# Fitting a minibinder to a HicA-like toxin

An arginine on a loop, with its long, positively charged side chain, is the landmark of this site on the HicA-like toxin of a HicAB toxin-antitoxin system from Pseudomonadota. Facing it is a 70-residue minibinder.

Target sequence: MSRHHTNLIRSLFHDPPPHNLHWRDVESLLKHVGATLEPLSGARTRVTLGRVEDVLHRPHGGDELDRQSVLHVRAFLGRAGVTPAAYEAGDAAG

Starting binder: QPEQVFRFGPGGEALSRAELRRIFRRFKEPEPKRNYARFLFRAFAASGKGSEEEIRELFLLLLELLKESQ

Predicted complex (target, then binder):
């Protein structure tokens, strides 16, 4: 399976959160796990994954997420059940 | 008697068969639908919380939902 997305999930849940995560990689991960993204006005994007819905903000002036944005994405994924434990469980059994 | 639910992720996120059907009907494109089904199956099968019968039931349900097209 995609090692890029596995590494990204690990990074999103790392403490402290990294500085070098890019929105385009987060967007790719969201699509990979089955989220749908709906652009709203400005930098806002409605994301839906299963029953969980939220509005995420695309970064200004670049593609890197600040700390608060990383924590927001992490919280959304956690509520939707996308965690390193859940995503890697099939690989760990192997 | 409570309707069967499948628990995914931490915090007890639970989705019934009816909820799964509603979620899967909302997809407009086949790729995200397939991706979500794959994620759900892997998460449930690896959780250690489902019996072999429950895992098989989820697999068959997900196959049915993937075959429903708009």
């Amino acid at each position: 399976m995609s090692r890029h997305h596995t590494n990204l999930i690990r990074s999103l849940f790392h403490d402290p959160p990294p500085h070098n995560l890019h929105w385009r990689d987060v967007e790719s991960l969201l699509k990979h796990v089955g989220a749908t993204l709906e652009p709203l006005s400005g930098a806002r994007t409605r994301v839906t994954l299963g029953r969980v819905e939220d509005v995420l903000h695309r970064p200004h002036g670049g593609d890197e997420l600040d700390r608060q944005s990383v924590l927001h994405v992490r919280a959304f994924l956690g509520r939707a059940g996308v965690t390193p434990a859940a995503y890697e469980a099939g690989d760990a059994a192997g | 008697q409570p309707e069967q639910v499948f628990r995914f992720g931490p915090g007890g996120e639970a989705l019934s068969r009816a909820e799964l059907r509603r979620i899967f009907r909302r997809f407009k494109e086949p790729e995200p639908k397939r991706n979500y089904a794959r994620f759900l199956f892997r998460a449930f099968a690896a959780s250690g919380k489902g019996s072999e019968e429950e895992i098989r039931e989820l697999f068959l349900l997900l196959l049915e939902l993937l075959k429903e097209s708009q």

Every structure and outcome here comes from a computer prediction of the interface, not from measurement. Each step makes changes to the incumbent, the best design so far, and they carry forward only if the variant ranks better. Target residues are labelled as such, and all others belong to the binder.

## Around the target's arginine loop

Step 1. Gly9 grazes target Gly81, Glu13 forms a salt bridge with target Arg51, and Tyr36 rests on target Leu49 and Gly50. What does G9S/E13W/Y36N do?

Result: The variant ranks far worse, with no reliable placement on the target. Losing the charge pair or the aromatic packing could be responsible, but the changes cannot be separated.

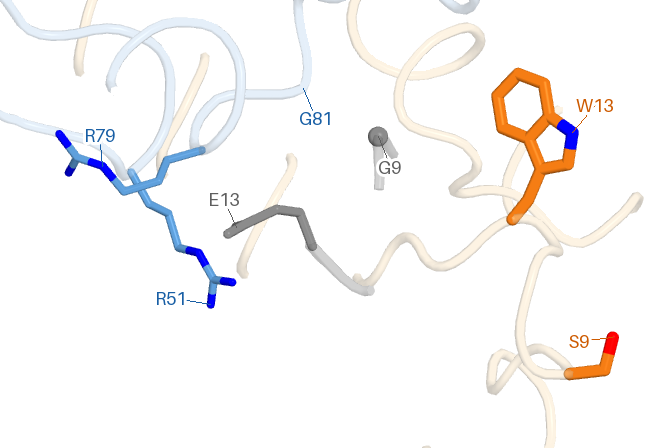
E13W and G9S, overlaid on the earlier pose near target Arg51, Arg79 and Gly81, with old side chains gray, new ones orange and target residues blue. Only one of the repeated predictions is pictured each time, with dashes for its possible hydrogen bonds; the text counts only contacts that most of the models share.

Step 2. Leu15 lies against target Arg51, while Pro32 skims target Gly34, Ala35 and Thr36. How does L15F/P32A fare?

Result: It ranks worse, and its pose is uncertain. A rigid ring may fit less well than leucine, or the second helix may miss its proline.

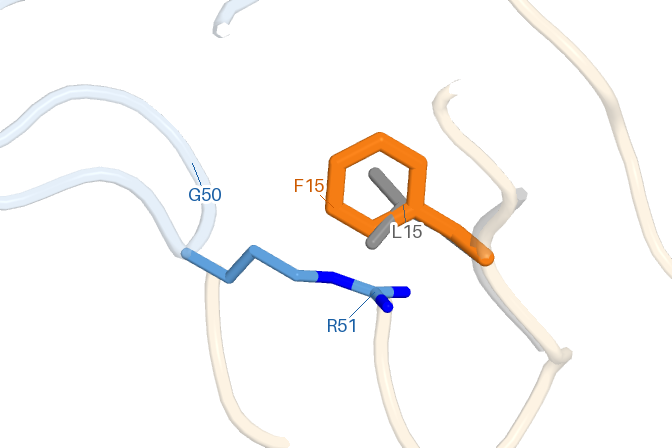
L15F beside target Gly50 and Arg51.

Step 3. What about L15W alone, replacing the same leucine against target Arg51?

Result: Far worse, with no dependable pose. Tryptophan's double ring is probably too bulky for the space beside this loop.

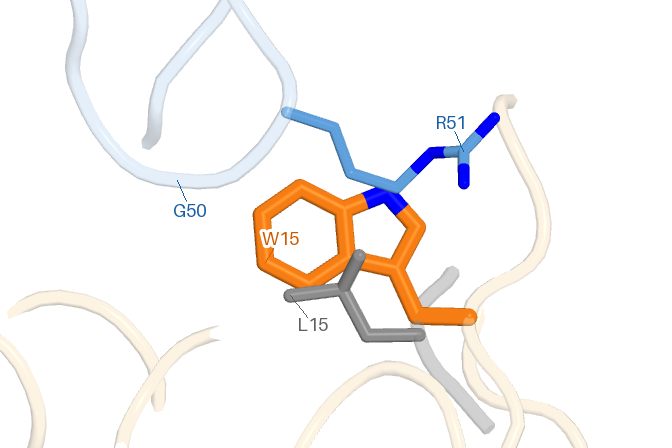
L15W beside target Gly50 and Arg51.

Step 4. Ile23, in the first helix, leans on target Gly50 and Arg51. What happens with I23V?

Result: The design ranks worse and cannot be placed with confidence. Valine is one carbon smaller and may fall short of the target glycine, which has no side chain to meet it halfway.

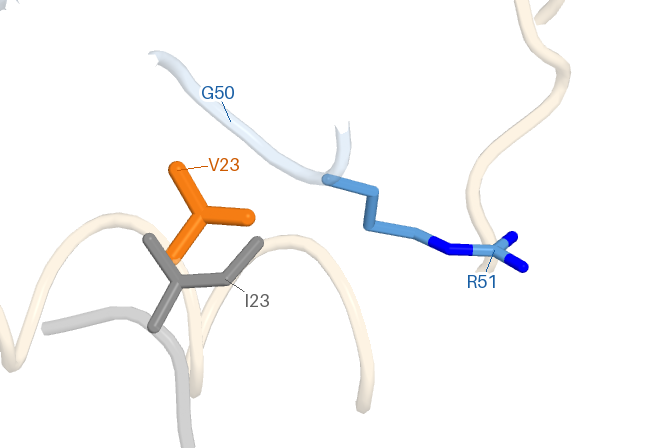
I23V next to target Gly50 and Arg51.

## The target's last helix and the binder's second strand

Step 5. Ala43, in the second helix, only brushes target Ala86. Where does A43V land?

Result: It ranks better and becomes the incumbent. Val43 now packs against target Ala86, while Pro10 gains contact with target Ala85, and Phe39 with target Val33 and Tyr87. The extra methyl groups likely fill a gap and help seat the neighboring nonpolar surface.

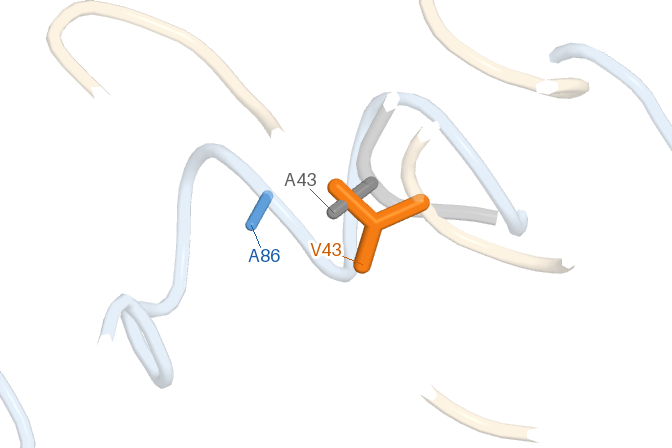
A43V facing target Ala86.

Step 6. Pro10 touches target Ala85 and Ala86, Leu15 meets target Arg51, Arg26 hydrogen-bonds to the backbone of target Gly50, and Phe39 nestles among target Val33, Val82 and Tyr87. What comes of P10W/L15D/R26L/F39N?

Result: This combination ranks far worse, and no trustworthy pose emerges. Putting polar groups at the packing positions 15 and 39 is one plausible cause among several.

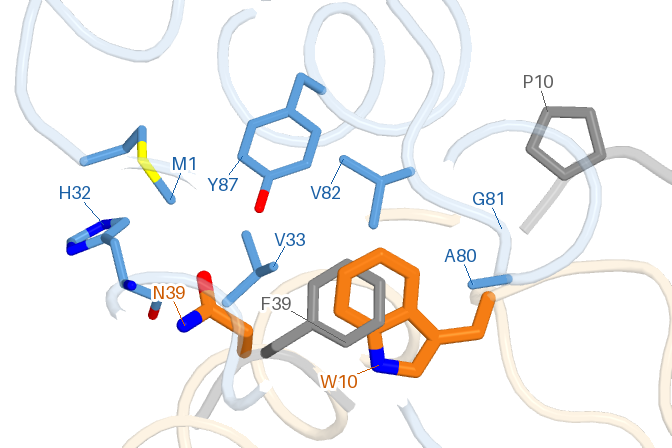
P10W and F39N, overlaid on the earlier pose, with target residues including Val33, Gly81, Val82 and Tyr87.

Step 7. Glu13 and Leu15 both lie against target Arg51, the glutamate also pairing with its charge. How does E13I/L15Y compare?

Result: The pair ranks better and is kept. Tyr15 still packs against target Arg51 and adds a hydrogen bond to its backbone, while Ile13 only grazes target Arg51, Val52 and Arg79. Pro10 lets go of target Ala85, and Ile23 of target Arg51. The new bond may outweigh these losses, which would fit with the earlier phenylalanine lacking tyrosine's hydroxyl, though Ile13 could also contribute.

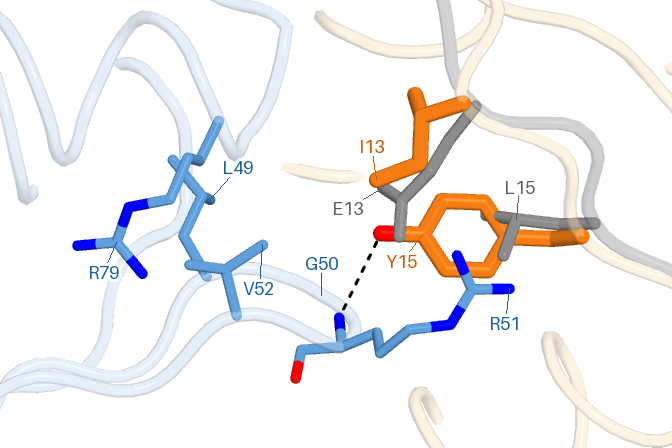
E13I and L15Y around target Leu49, Gly50, Arg51, Val52 and Arg79.

Step 8. Tyr15, Arg26 and Arg42 hydrogen-bond to the target backbone at Arg51, Gly50 and Tyr87, respectively. What follows from Y15Q/R26Y/R42Y?

Result: It ranks far worse, leaving the pose unresolved. The replacements can all form hydrogen bonds, but perhaps lack the reach or angle for these ones.

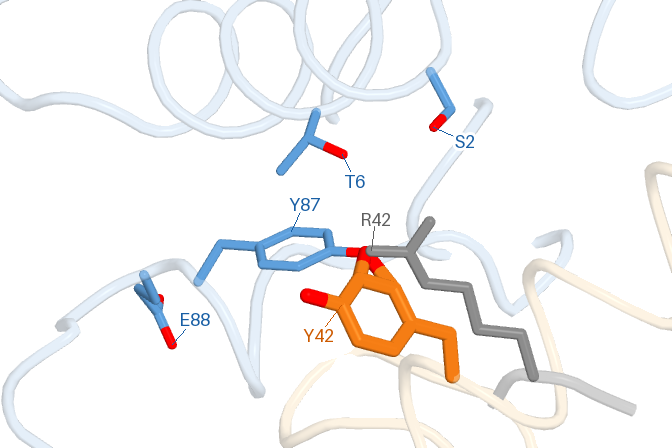
R42Y near target Ser2, Thr6, Tyr87 and Glu88.

## The binder's loops and their neighbors

Step 9. Gly11 and Ser69 make no lasting contact with the target, and Ala14 hydrogen-bonds through its backbone to target Arg51. What does G11A/A14S/S69M bring?

Result: The variant ranks better and takes over as incumbent. Ala11 settles on target Gly81, Ser14 keeps the backbone bond, and Met69 stays off the interface. Pro10 gains target Ala89, while Arg42 stops packing against target Tyr87. Alanine may both add contact and stiffen the loop, though its effect is not isolated.

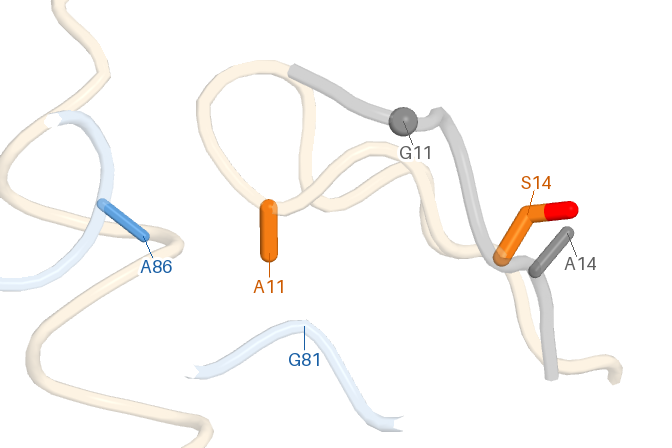
A14S and G11A, with target Gly81 and Ala86.

Step 10. Ala11 sits on target Gly81, and Pro32 now rests on target Thr36. How does A11G/P32A do?

Result: Far worse. Gly11 has no stable contact, Ala32 merely skims target Gly34, and Pro10 loses target Ala86 and Ala89. A more flexible loop could explain its neighbor's slip, but P32A probably has a cost too.

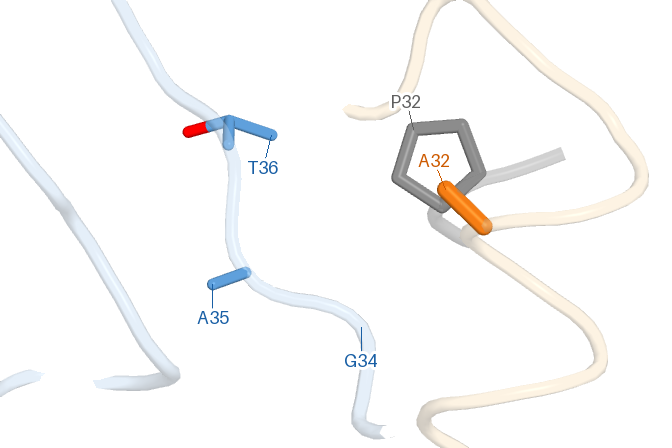
P32A beside target Gly34, Ala35 and Thr36.

Step 11. Ala11, Tyr15 and Val43 engage target Gly81, Arg51 and Ala86, respectively, while Glu64 has no regular partner on the target. What is the effect of A11G/Y15L/V43A/E64Q?

Result: The design ranks far worse. Gly11 and Ala43 lose touch with the target, Leu15 packs without the hydrogen bond, and Pro10 leaves target Ala89. Gln64 remains out of contact, so the three reversions together are the likely cause.

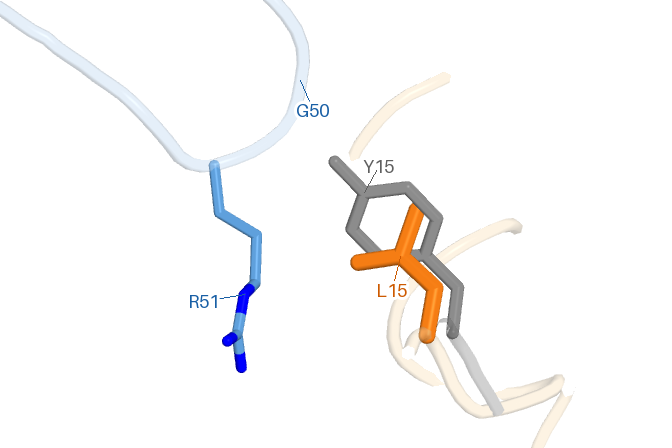
Y15L next to target Gly50 and Arg51.

Step 12. Pro10 lies on target Ala86 and Ala89, and Phe27 on target Thr36, while Lys67 and Glu68 are off the interface. Where does P10L/F27M/K67R/E68A rank?

Result: It ranks better, and all four changes carry forward. Leu10 packs against target Ala86, Met27 lightly touches target Gly34 and Thr36, and the other two stay clear. These contacts do not explain the gain.

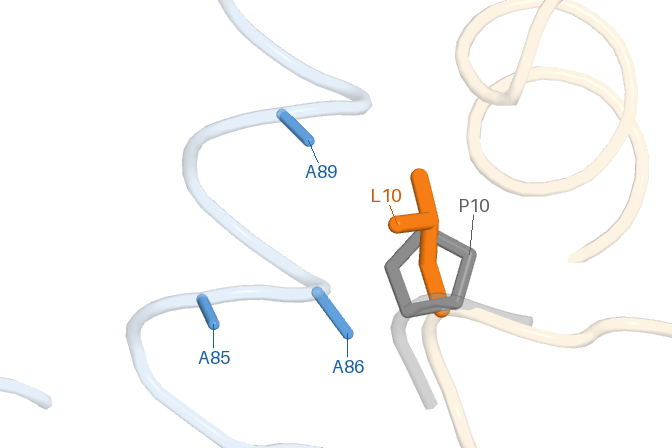
P10L facing target Ala85, Ala86 and Ala89.

## Along the binder's helices

Step 13. Ala46 rests on target Ala89, whereas Lys33 and Glu54 have no consistent target contact. What happens with K33A/A46G/E54R?

Result: The ranking is about the same, so the incumbent stays. Gly46 just brushes target Ala89 and Ala93, and the others remain uninvolved, suggesting that the Ala46 methyl group adds little.

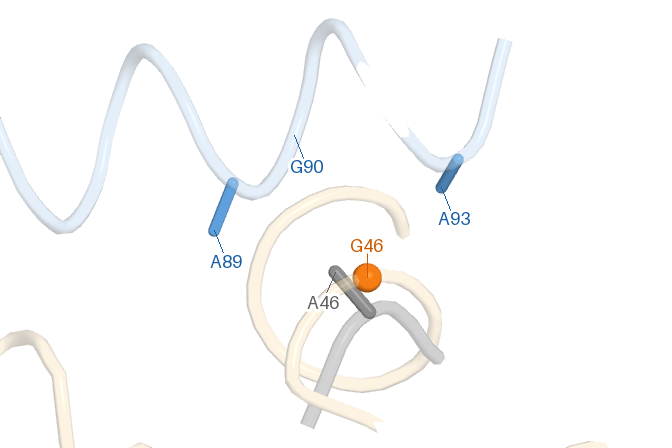
A46G near target Ala89, Gly90 and Ala93.

Step 14. And Q1S/E29D/A46G, which trims the same alanine facing target Ala89 and swaps two loop residues outside the interface?

Result: Essentially level again, and the changes are not kept. Of the new residues, only Gly46 grazes the target, at target Ala89. This strengthens the case that close packing there is optional.

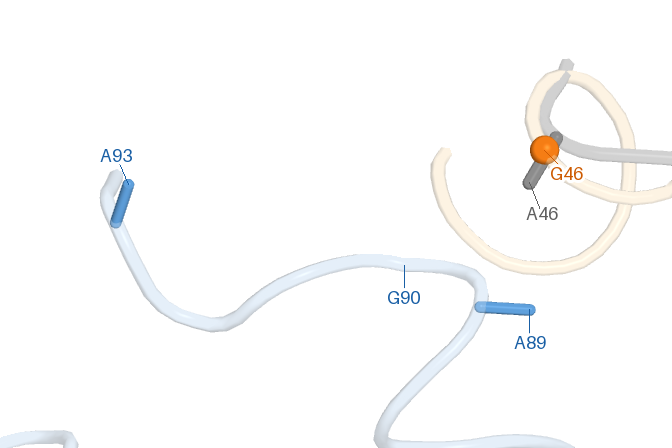
A46G with target Ala89, Gly90 and Ala93.

Step 15. Ile23 still leans on target Gly50. How does I23P fare?

Result: It ranks far worse, with no credible pose. Proline lacks the backbone NH that a helix relies on, so it probably distorts the first helix as well as shortening the side chain's reach.

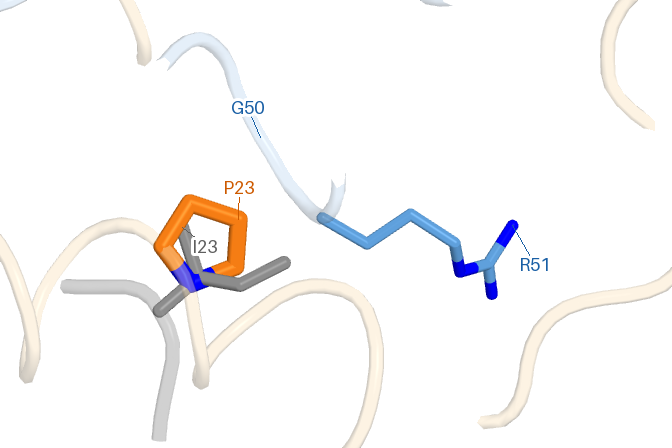
I23P, overlaid on the earlier pose, beside target Gly50 and Arg51.

Step 16. Ala18, also in the first helix, makes no sustained contact with the target. What does A18S do?

Result: The variant ranks far worse, and the pose shifts. Ser18 is not in contact either, so the contacts offer no explanation. Serine's weaker preference for helices is one possibility.

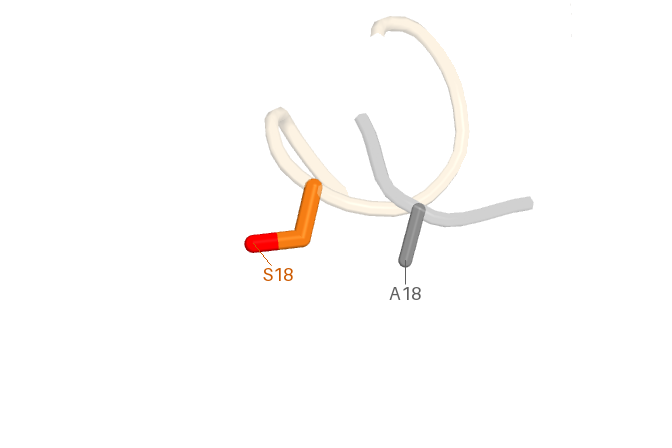
A18S, with the old binder overlaid on the new pose and no target residue near enough to draw.

Step 17. Asn35 hydrogen-bonds to the backbone of target Lys31 and lies against target His32, while Phe39 covers target Val82. What comes of N35Q/F39L?

Result: This pair ranks far worse. Gln35 stays against target His32 but loses the hydrogen bond, and Leu39 meets target Tyr87 instead of Val82. The longer amide may overshoot its partner, and leucine may be a poor substitute for a flat ring.

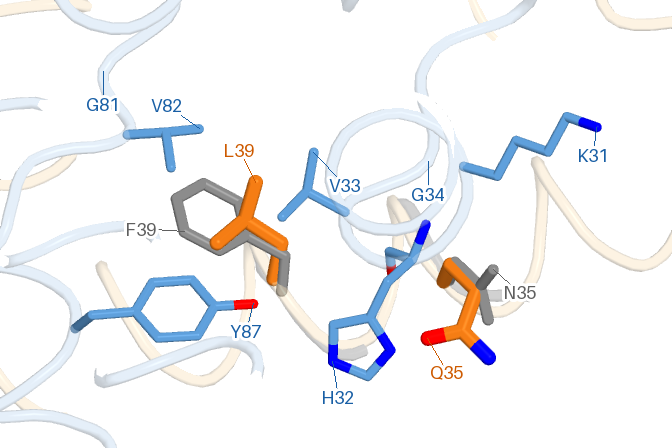
N35Q and F39L among target residues including Lys31, His32, Val82 and Tyr87.

## The whole interface

The best design comes from step 12 and carries P10L/G11A/E13I/A14S/L15Y/F27M/A43V/K67R/E68A/S69M. It ranks far better than the start, and its interface is predicted with confidence.

Final binder: QPEQVFRFGLAGISYSRAELRRIFRRMKEPEPKRNYARFLFRVFAASGKGSEEEIRELFLLLLELLRAMQ

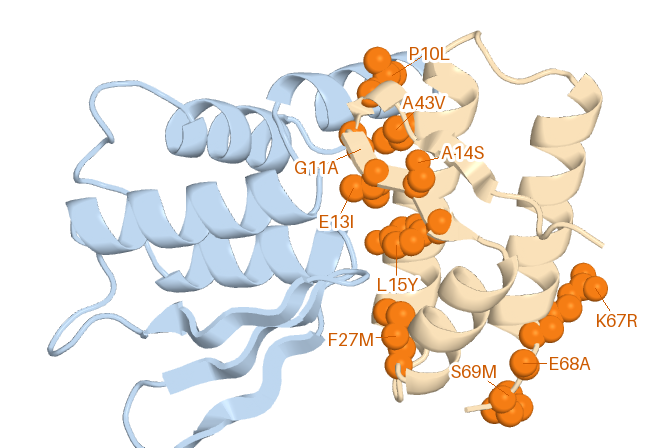
The final complex, with the target pale blue, the binder pale orange and side chains that differ from the start as orange spheres.

The predictions favor holding target Arg51 by both its backbone and its side chain. Tyr15 supplies packing and a hydrogen bond, the backbone at position 14 bonds to it too, and Glu19 pairs with its charge. Beside them, Ile23 covers target Gly50, and Tyr36 covers target Leu49 and Gly50.

Elsewhere they favor nonpolar side chains sized to the surface: Ala11 on target Gly81, Phe39 on target Val82, Leu10 and Val43 on target Ala86, and Pro32 on target Thr36. Of the gains, only Val43's is shown by a change made alone. The short amide of Asn35 reaches the backbone of target Lys31, and Arg42 forms a modelled salt bridge with target Asp91. Position 46 accepts alanine or glycine.

The predictions argue against tryptophan at 15, serine at 18, and valine or proline at 23. Less directly, because the changes come in groups, they also disfavor glycine at 11, aspartate or glutamine at 15, alanine at 32, a longer amide at 35, and giving up the aromatic rings at 36 and 39.